Minibinder substitutions against a GYF domain-containing protein

The target is a GYF domain-containing protein from Erysipelotrichaceae.

Target sequence: MDRLWYYTKRGSTEKFGPFTDAELVQFIKQEILCKDDYIWMPDLKNWLEISNSIYAIYLPASDTTVEI

Starting minibinder sequence: NNKNNLLLLSKKEKRAAKRIAKRVVKKAVKASIKQEFGGLISDDDLDEIIDDVADEVVDEYMDAGIDILSPSTLSDIFIEVLDKVTDIVEKLLQ

Predicted starting complex, target first:
Amino acid sequence: MDRLWYYTKRGSTEKFGPFTDAELVQFIKQEILCKDDYIWMPDLKNWLEISNSIYAIYLPASDTTVEI
Amino acid sequence: NNKNNLLLLSKKEKRAAKRIAKRVVKKAVKASIKQEFGGLISDDDLDEIIDDVADEVVDEYMDAGIDILSPSTLSDIFIEVLDKVTDIVEKLLQ
């Protein structure tokens, strides 16, 4: 069954969706969505930062590092 | 090395995929539970519950030969673990 994911950009109240699991992951890989953006699906009570989500593994190194 | 098909993975690659899936699912479930229940349950108790449930569910998917790192499978595992952990936490807090 396809999940119904929504996202919101950091600092925004505008909600976008629904997207499939694959579409959401593509947005992360393409850096359209970044570690501080939020994702949600109806099964969740609250929004999750992408860095605290199951899709954190798809974030590029630039989004996960404080290194120079 | 078949990065696109988990069903053809070596034993070493399967162990790595299992470890990765368990890590991200446990982290995401913990974040969701803490958002809902806050400090009503100790981190130690929550970690124990999550570890037990996530290990069981991920192992079940691996034993079925399912690609556990695909985006749709990760979300399926996440929701199953979240539902089970939520039920346990709610019963403990009643």

All structures and binding outcomes on this page come from computational prediction, and none has been measured.

The first mutant of the binder, p.Pro71Glu + p.Ser75Asn, is predicted to impair binding severely. In the starting design, Pro71 of the binder's third helix rests against target Asp21, Val25 and Tyr55, and its backbone hydrogen bonds to Tyr55. One turn along, Ser75 hydrogen bonds to target Asp21. The mutant has no reliable modelled position on the target. A glutamate beside Asp21 may be repelled, and asparagine may be too long to reproduce the serine's bond. The starting sequence remains the working design.

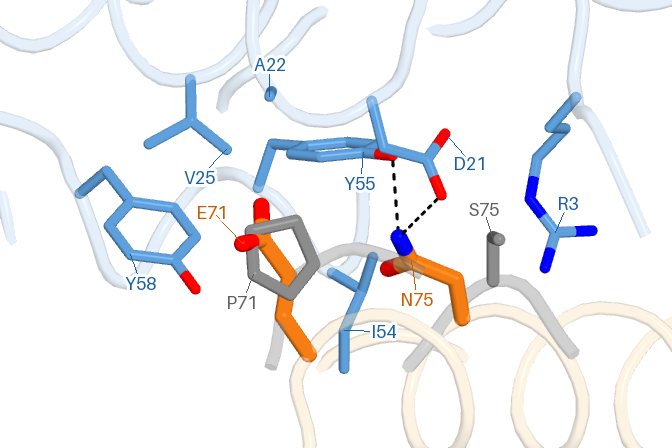
The p.Pro71Glu + p.Ser75Asn site near target Asp21, Val25 and Tyr55, with old side chains in gray, new ones in orange and target residues in blue. Each close-up shows one of several predicted models, with close polar atoms joined by dashes; some don't hold up in repeat predictions, and the text doesn't count them.

Mutant p.Ser32Gly + p.Ser72Ala + p.Phe78Glu underperforms by a wide margin in silico. The two binder serines only graze the target, whereas Phe78 lies against a hydrophobic patch formed by target Met41, Leu44 and Ile54. No dependable complex emerges. The cost of burying a charge in that patch is the likeliest explanation, although glycine could also loosen the first helix.

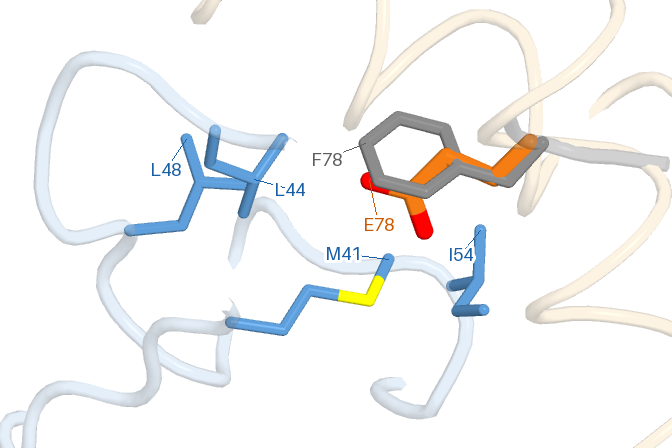
Substitution p.Phe78Glu laid onto the earlier design's pose, with target Met41, Leu44, Leu48 and Ile54.

With p.Ala28Leu + p.Ser32Glu + p.Ser75Asn, the binder is far inferior by the score. Ala28, in the first helix, normally fits against a target loop at Ser53 and Ile54, where leucine may simply lack room. The bond from binder Ser75 to target Asp21 is again at risk. Since the model cannot place this mutant with confidence, the causes cannot be separated.

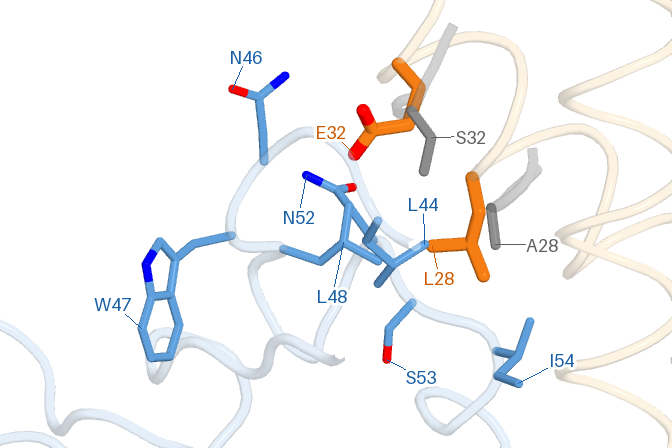
Substitutions p.Ala28Leu + p.Ser32Glu beside target Leu44, Leu48, Ser53 and Ile54.

The pair p.Leu69Met + p.Phe78Gln is predicted to diminish binding sharply. Met69, in a binder loop, keeps the backbone hydrogen bond that leucine makes to target Tyr58. Gln78 still reaches target Ile54 but gives up Met41 and Leu44. In the first helix, binder Ile20 also loses target Ile57, and binder Ala28 loses target Ile54. A polar amide appears to be a poor replacement for the aromatic ring on this greasy surface.

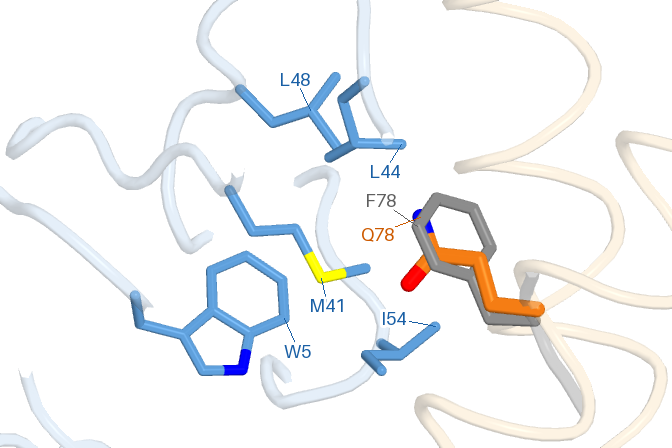
Substitution p.Phe78Gln among target Trp5, Met41, Leu44, Leu48 and Ile54.

Next, p.Ser32Thr + p.Glu36Lys underperforms in silico. Binder Thr32 brushes target Leu44 and Leu48 much as serine does. The clearer change is at binder position 36, where glutamate lies along target Lys45 and the new lysine hardly meets it. Repulsion between like charges is a reasonable inference, and the working design keeps its glutamate.

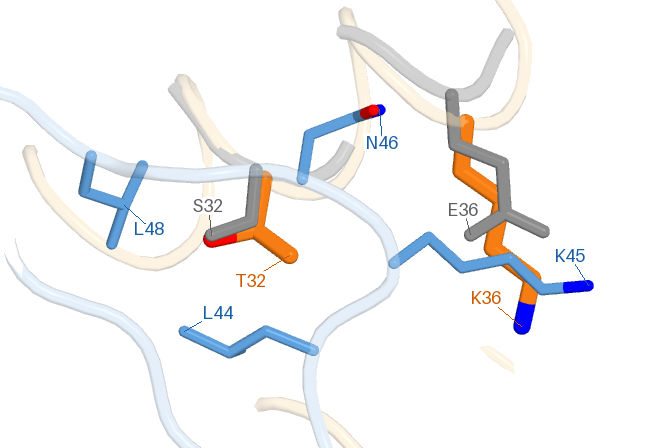
Substitutions p.Ser32Thr + p.Glu36Lys facing target Leu44, Lys45, Asn46 and Leu48.

For p.Phe78Pro + p.Ile79Tyr, the prediction is greatly impaired binding. The original binder residues together cover target Met41, Leu44 and Ile54, with Ile79 also reaching Arg3 and Asp43. The mutant finds no trustworthy docking arrangement. Proline removes both the aromatic ring and a backbone hydrogen bond donor from the third helix, so it plausibly harms fold and interface together, obscuring any effect of the tyrosine.

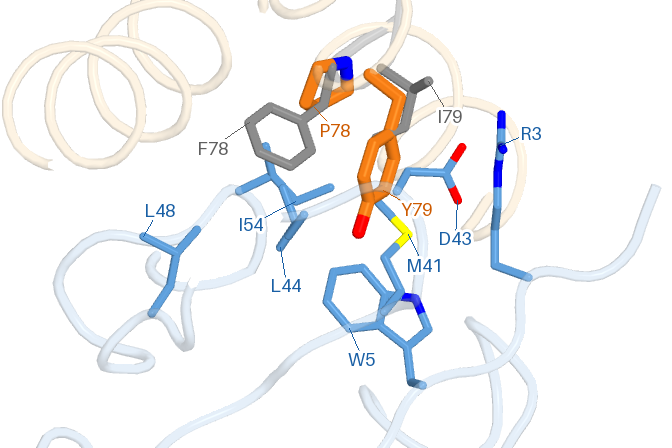
Substitutions p.Phe78Pro + p.Ile79Tyr laid onto the earlier design's pose, near target Arg3, Met41, Asp43, Leu44 and Ile54.

Mutant p.Ala28Lys + p.Ala31Val + p.Ser75Ala is markedly inferior by the score. It puts a long, charged chain where binder Ala28 sits close to target Ser53 and Ile54, and removes the hydroxyl that bonds to target Asp21. Binder Ala31, which only skims target Leu48 and Asn52, grows modestly. The modelled complex is too uncertain to show new contacts, so none of the substitutions can be singled out.

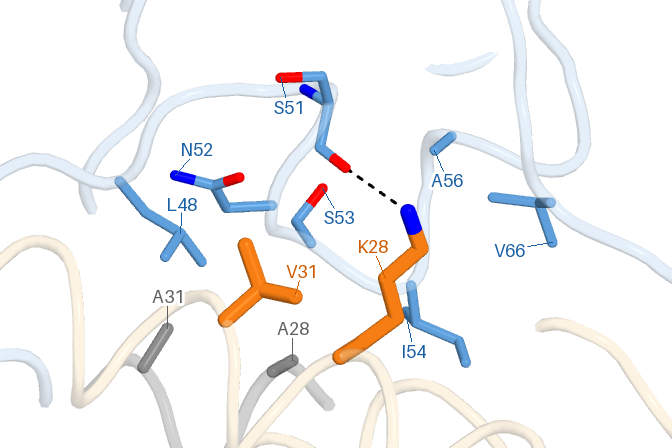
Substitutions p.Ala28Lys + p.Ala31Val next to target Leu48, Asn52, Ser53 and Ile54.

The combination p.Leu74Ile + p.Asp76Glu + p.Ile79Tyr is predicted to diminish binding heavily. In the working design, Leu74 leans on target Tyr55 and Asp76 forms a salt bridge with target Arg3. The mutant cannot be positioned reliably. Glutamate preserves the charge, so suspicion falls more on the changes of shape: isoleucine branches closer to the backbone than leucine, and tyrosine at 79 may crowd target Met41 and Asp43.

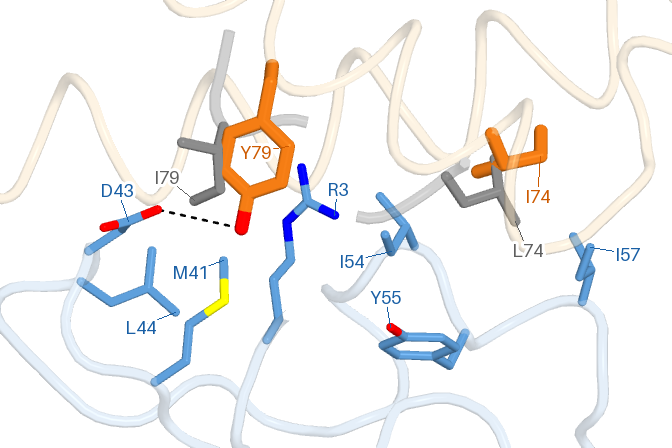
Substitutions p.Leu74Ile + p.Ile79Tyr with target Arg3, Met41, Asp43 and Tyr55.

Mutant p.Ile66Leu + p.Ser72Pro + p.Asp76Ala is about level with the working design by the score. Binder loop position 66 makes no lasting target contact with either side chain. Pro72 settles against target Asp21 more fully than serine does, while Ala76 gives up the salt bridge to target Arg3 and binder Ala28 slips off target Ile54. The salt bridge seems dispensable, unless the proline compensates for it. These substitutions are not carried forward.

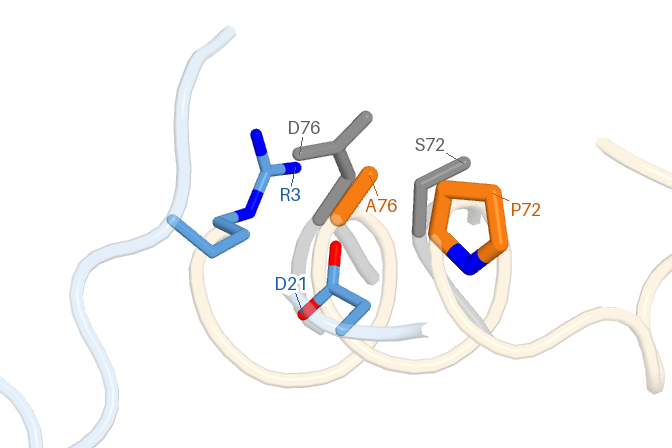
Substitutions p.Ser72Pro + p.Asp76Ala beside target Arg3 and Asp21.

In silico, p.Ile20Val + p.Ala31Gly + p.Ser75Ala underperforms badly. Every side chain gets smaller. Binder Val20 no longer holds target Ile57, Gly31 keeps only a faint touch on target Asn52, and Ala75 cannot hydrogen bond to target Asp21. The first helix rearranges its contacts: Lys27 lets go of target Ser51 and Asn52, while Ser32 and Gln35 find backbone bonds to target Asn52 and Glu49, respectively. These new bonds apparently fail to repay the losses.

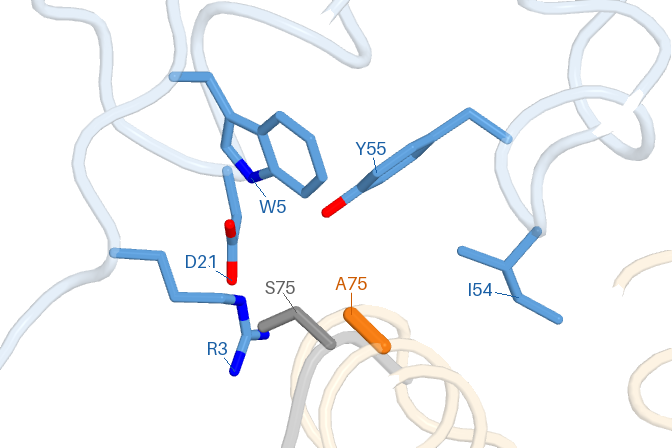
Substitution p.Ser75Ala among target Arg3, Trp5, Asp21, Ile54 and Tyr55.

Substitutions p.Lys27His + p.Ser32His + p.Asp76Trp leave predicted binding essentially unchanged. Binder His27 stays against target Asn52 and hydrogen bonds to it, replacing the lysine's bond to the target Ser51 backbone. His32 spreads over target Leu44, Lys45 and Asn46, and Trp76 trades the Arg3 salt bridge for packing and a backbone bond at target Met1. These binder positions evidently have room for rings, but the added contact brings no net benefit, and the working design stays as it is.

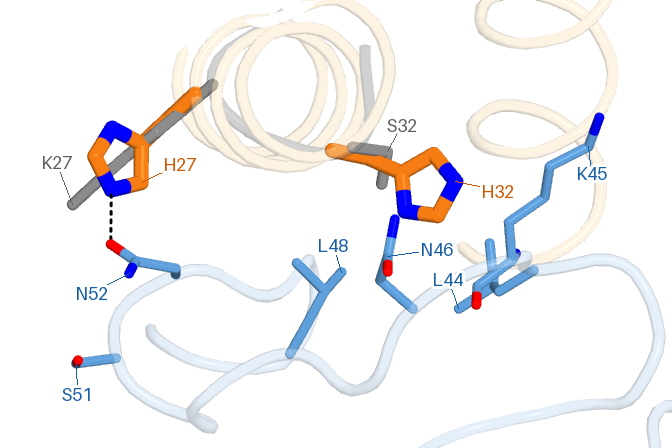
Substitutions p.Lys27His + p.Ser32His along target Leu44, Lys45, Asn46, Ser51 and Asn52.

A large drop in binding is predicted for p.Ser32Trp + p.Pro71Trp. No credible complex is obtained. Binder position 32 has already accommodated histidine, although tryptophan is bigger still. The stronger suspect is position 71, where a bulky indole probably cannot copy the compact proline's fit against target Asp21, Val25 and Tyr55.

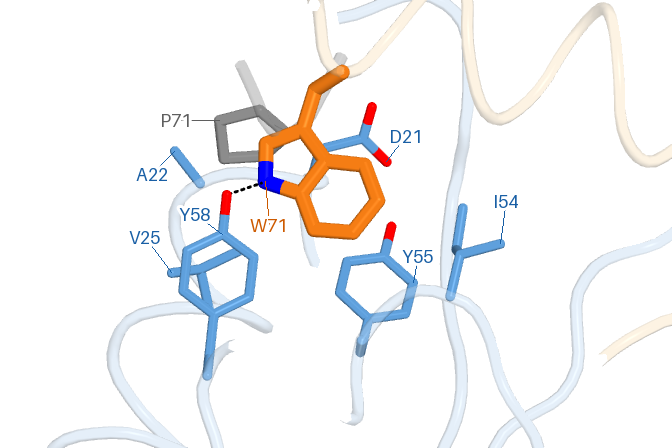
Substitution p.Pro71Trp near target Asp21, Ala22, Val25, Tyr55 and Tyr58.

Mutant p.Lys27His + p.Ala28Ser + p.Asp76Ile outperforms the working design in silico. Binder His27 again hydrogen bonds to target Asn52, and Ser28 is small enough to keep alanine's place against target Ser53 and Ile54. Binder Ala31 now sits firmly on Asn52 as well. In the third helix, Ile76 retains only a glancing contact with target Arg3, and Phe78 loses target Met41. A closer fit around the Asn52 loop may explain the gain, though no substitution is tested alone. This mutant becomes the working design.

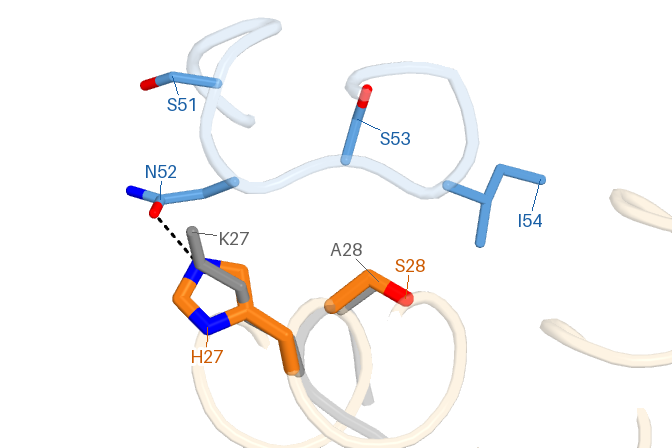
Substitutions p.Lys27His + p.Ala28Ser at target Ser51, Asn52, Ser53 and Ile54.

Made on that background, p.Val24Lys + p.Leu69Ile + p.Leu74Met is predicted to impair binding strongly. Binder Val24 spans target Ile54 and Ile57, whereas lysine keeps only Ile57. Ile69 loses the backbone bond to target Tyr58, and Met74 shifts from target Tyr55 to Ile54. Binder Pro71 also stops resting on Tyr55, and Gln35 loses its bond to the target Trp47 backbone. Binder Ser28 gains bonds to the backbone of target Asn52, Ser53 and Ile54, but disruption of the hydrophobic contacts seems to outweigh them.

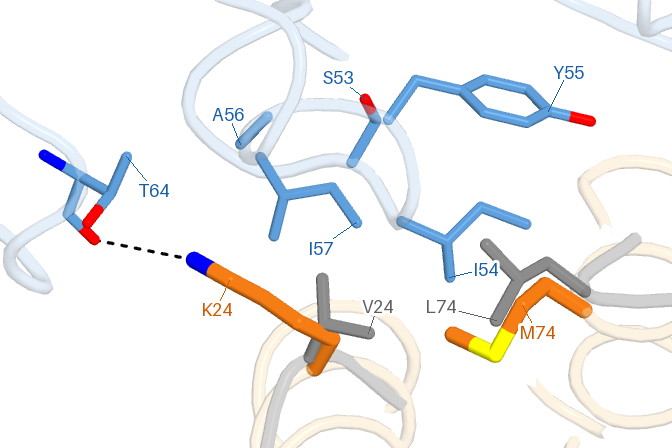
Substitutions p.Val24Lys + p.Leu74Met around target Ile54, Tyr55 and Ile57.

By the score, p.Glu36Arg + p.Ser75Leu + p.Lys84Arg is far inferior. In the working design, Glu36 forms a salt bridge with target Lys45, Ser75 bonds to target Asp21, and Lys84 has no steady partner on the target. The mutant's placement is unresolved. Arginine would bring a positive charge up to Lys45 and leucine offers Asp21 no hydrogen bond, so either could contribute.

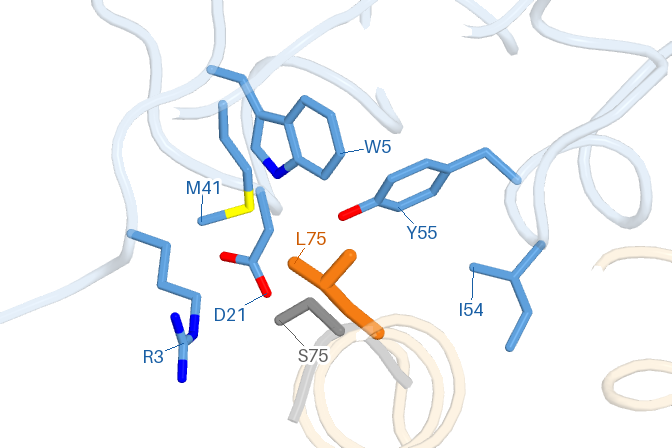
Substitution p.Ser75Leu with target Arg3, Trp5, Asp21, Ile54 and Tyr55.

Mutant p.Arg23Val + p.Leu74Phe is expected to diminish binding greatly. Binder Arg23 lies against target Val66, and Leu74 against target Tyr55. The model settles on no convincing arrangement. Valine may be too short to reach Val66. Phenylalanine, like isoleucine and methionine before it, is hydrophobic, which suggests that position 74 depends on leucine's particular shape, though each of these mutants carries other changes.

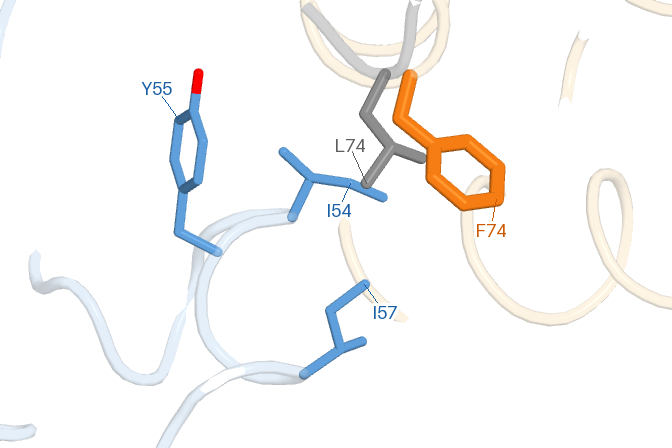
Substitution p.Leu74Phe facing target Ile54, Tyr55 and Ile57.

The pairing p.Pro71Lys + p.Ile79Met substantially underperforms in silico. It alters the binder's contact with target Asp21, Val25 and Tyr55 along with the contact that Ile79 makes with target Met41 and Asp43, and no well-defined complex results. Lysine could in principle pair with Asp21, yet mutants with either charge at position 71 fare poorly, pointing to shape or backbone rigidity as the requirement.

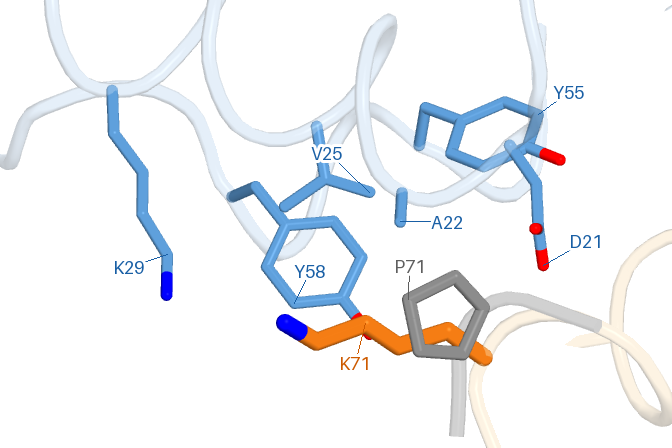
Substitution p.Pro71Lys near target Asp21, Val25, Lys29, Tyr55 and Tyr58.

For p.Pro71Leu + p.Ile79Lys, binding is predicted to be severely impaired. The same binder contacts are at stake, and the docking is again uncertain. Leucine keeps position 71 nonpolar but lacks the ring that restrains the backbone near target Tyr55. Lysine at 79 might suit target Asp43, but it also brings charge near target Met41 and Arg3, so the proline's share of the loss is unclear.

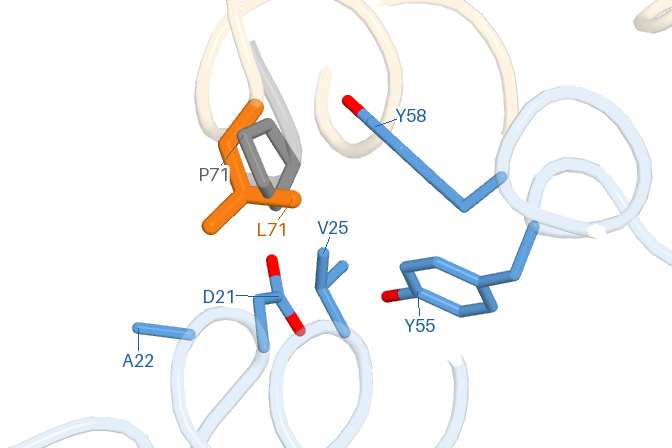
Substitution p.Pro71Leu near target Asp21, Ala22, Val25, Tyr55 and Tyr58.

Mutant p.Ala31Val + p.Thr73Ile is predicted to boost binding. Binder Val31 keeps alanine's contact with target Asn52 and extends to Leu48, while position 73 has no lasting target contact before or after. Binder Ser28 exchanges its packing against target Ile54 for hydrogen bonds to the backbone of Asn52, Ser53 and Ile54. Valine plausibly fills a small gap, though an indirect effect of Ile73 cannot be excluded. The earlier mutant containing Val31 therefore probably suffered from Lys28 or Ala75. Both substitutions enter the working design.

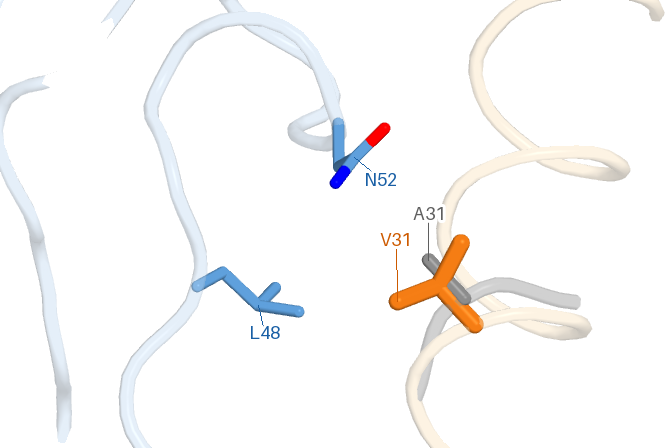
Substitution p.Ala31Val against target Leu48 and Asn52.

The best design overall carries p.Lys27His + p.Ala28Ser + p.Ala31Val + p.Thr73Ile + p.Asp76Ile. It is superior to the starting design by the score, and its interface is modelled with confidence.

Final sequence: NNKNNLLLLSKKEKRAAKRIAKRVVKHSVKVSIKQEFGGLISDDDLDEIIDDVADEVVDEYMDAGIDILSPSILSIIFIEVLDKVTDIVEKLLQ

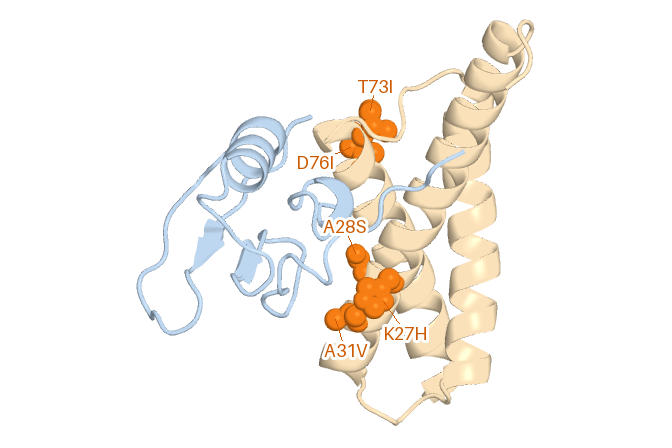
The whole final complex, with the target in pale blue, the binder in pale orange and side chains that differ from the start as orange spheres.

The predictions favor a binder that covers the target's hydrophobic residues with closely fitted nonpolar side chains. In the third helix, that means Pro71 against target Val25 and Tyr55, Leu74 against Tyr55, Phe78 against Leu44 and Ile54, and Ile79 against Met41. In the first helix, Ile20 and Val24 cover target Ile57 and Ile54. Along the target loop from Leu48 to Ile54, the favored binder residues are histidine at 27 to bond with Asn52, a small serine at 28 to meet the backbone, and valine at 31 to reach Leu48.

The favored design also keeps the polar links from binder Ser75 to target Asp21, Glu36 to target Lys45, Gln35 to the target Trp47 backbone, and the Leu69 backbone to target Tyr58. Position 76 does not appear to need its salt bridge. The predictions argue against replacing Pro71, Leu74, Ser75 or Ile79, and against long side chains at 28, positive charge at 36, and polar residues or proline at 78. Because every mutant combines substitutions, these preferences for individual positions remain inferences.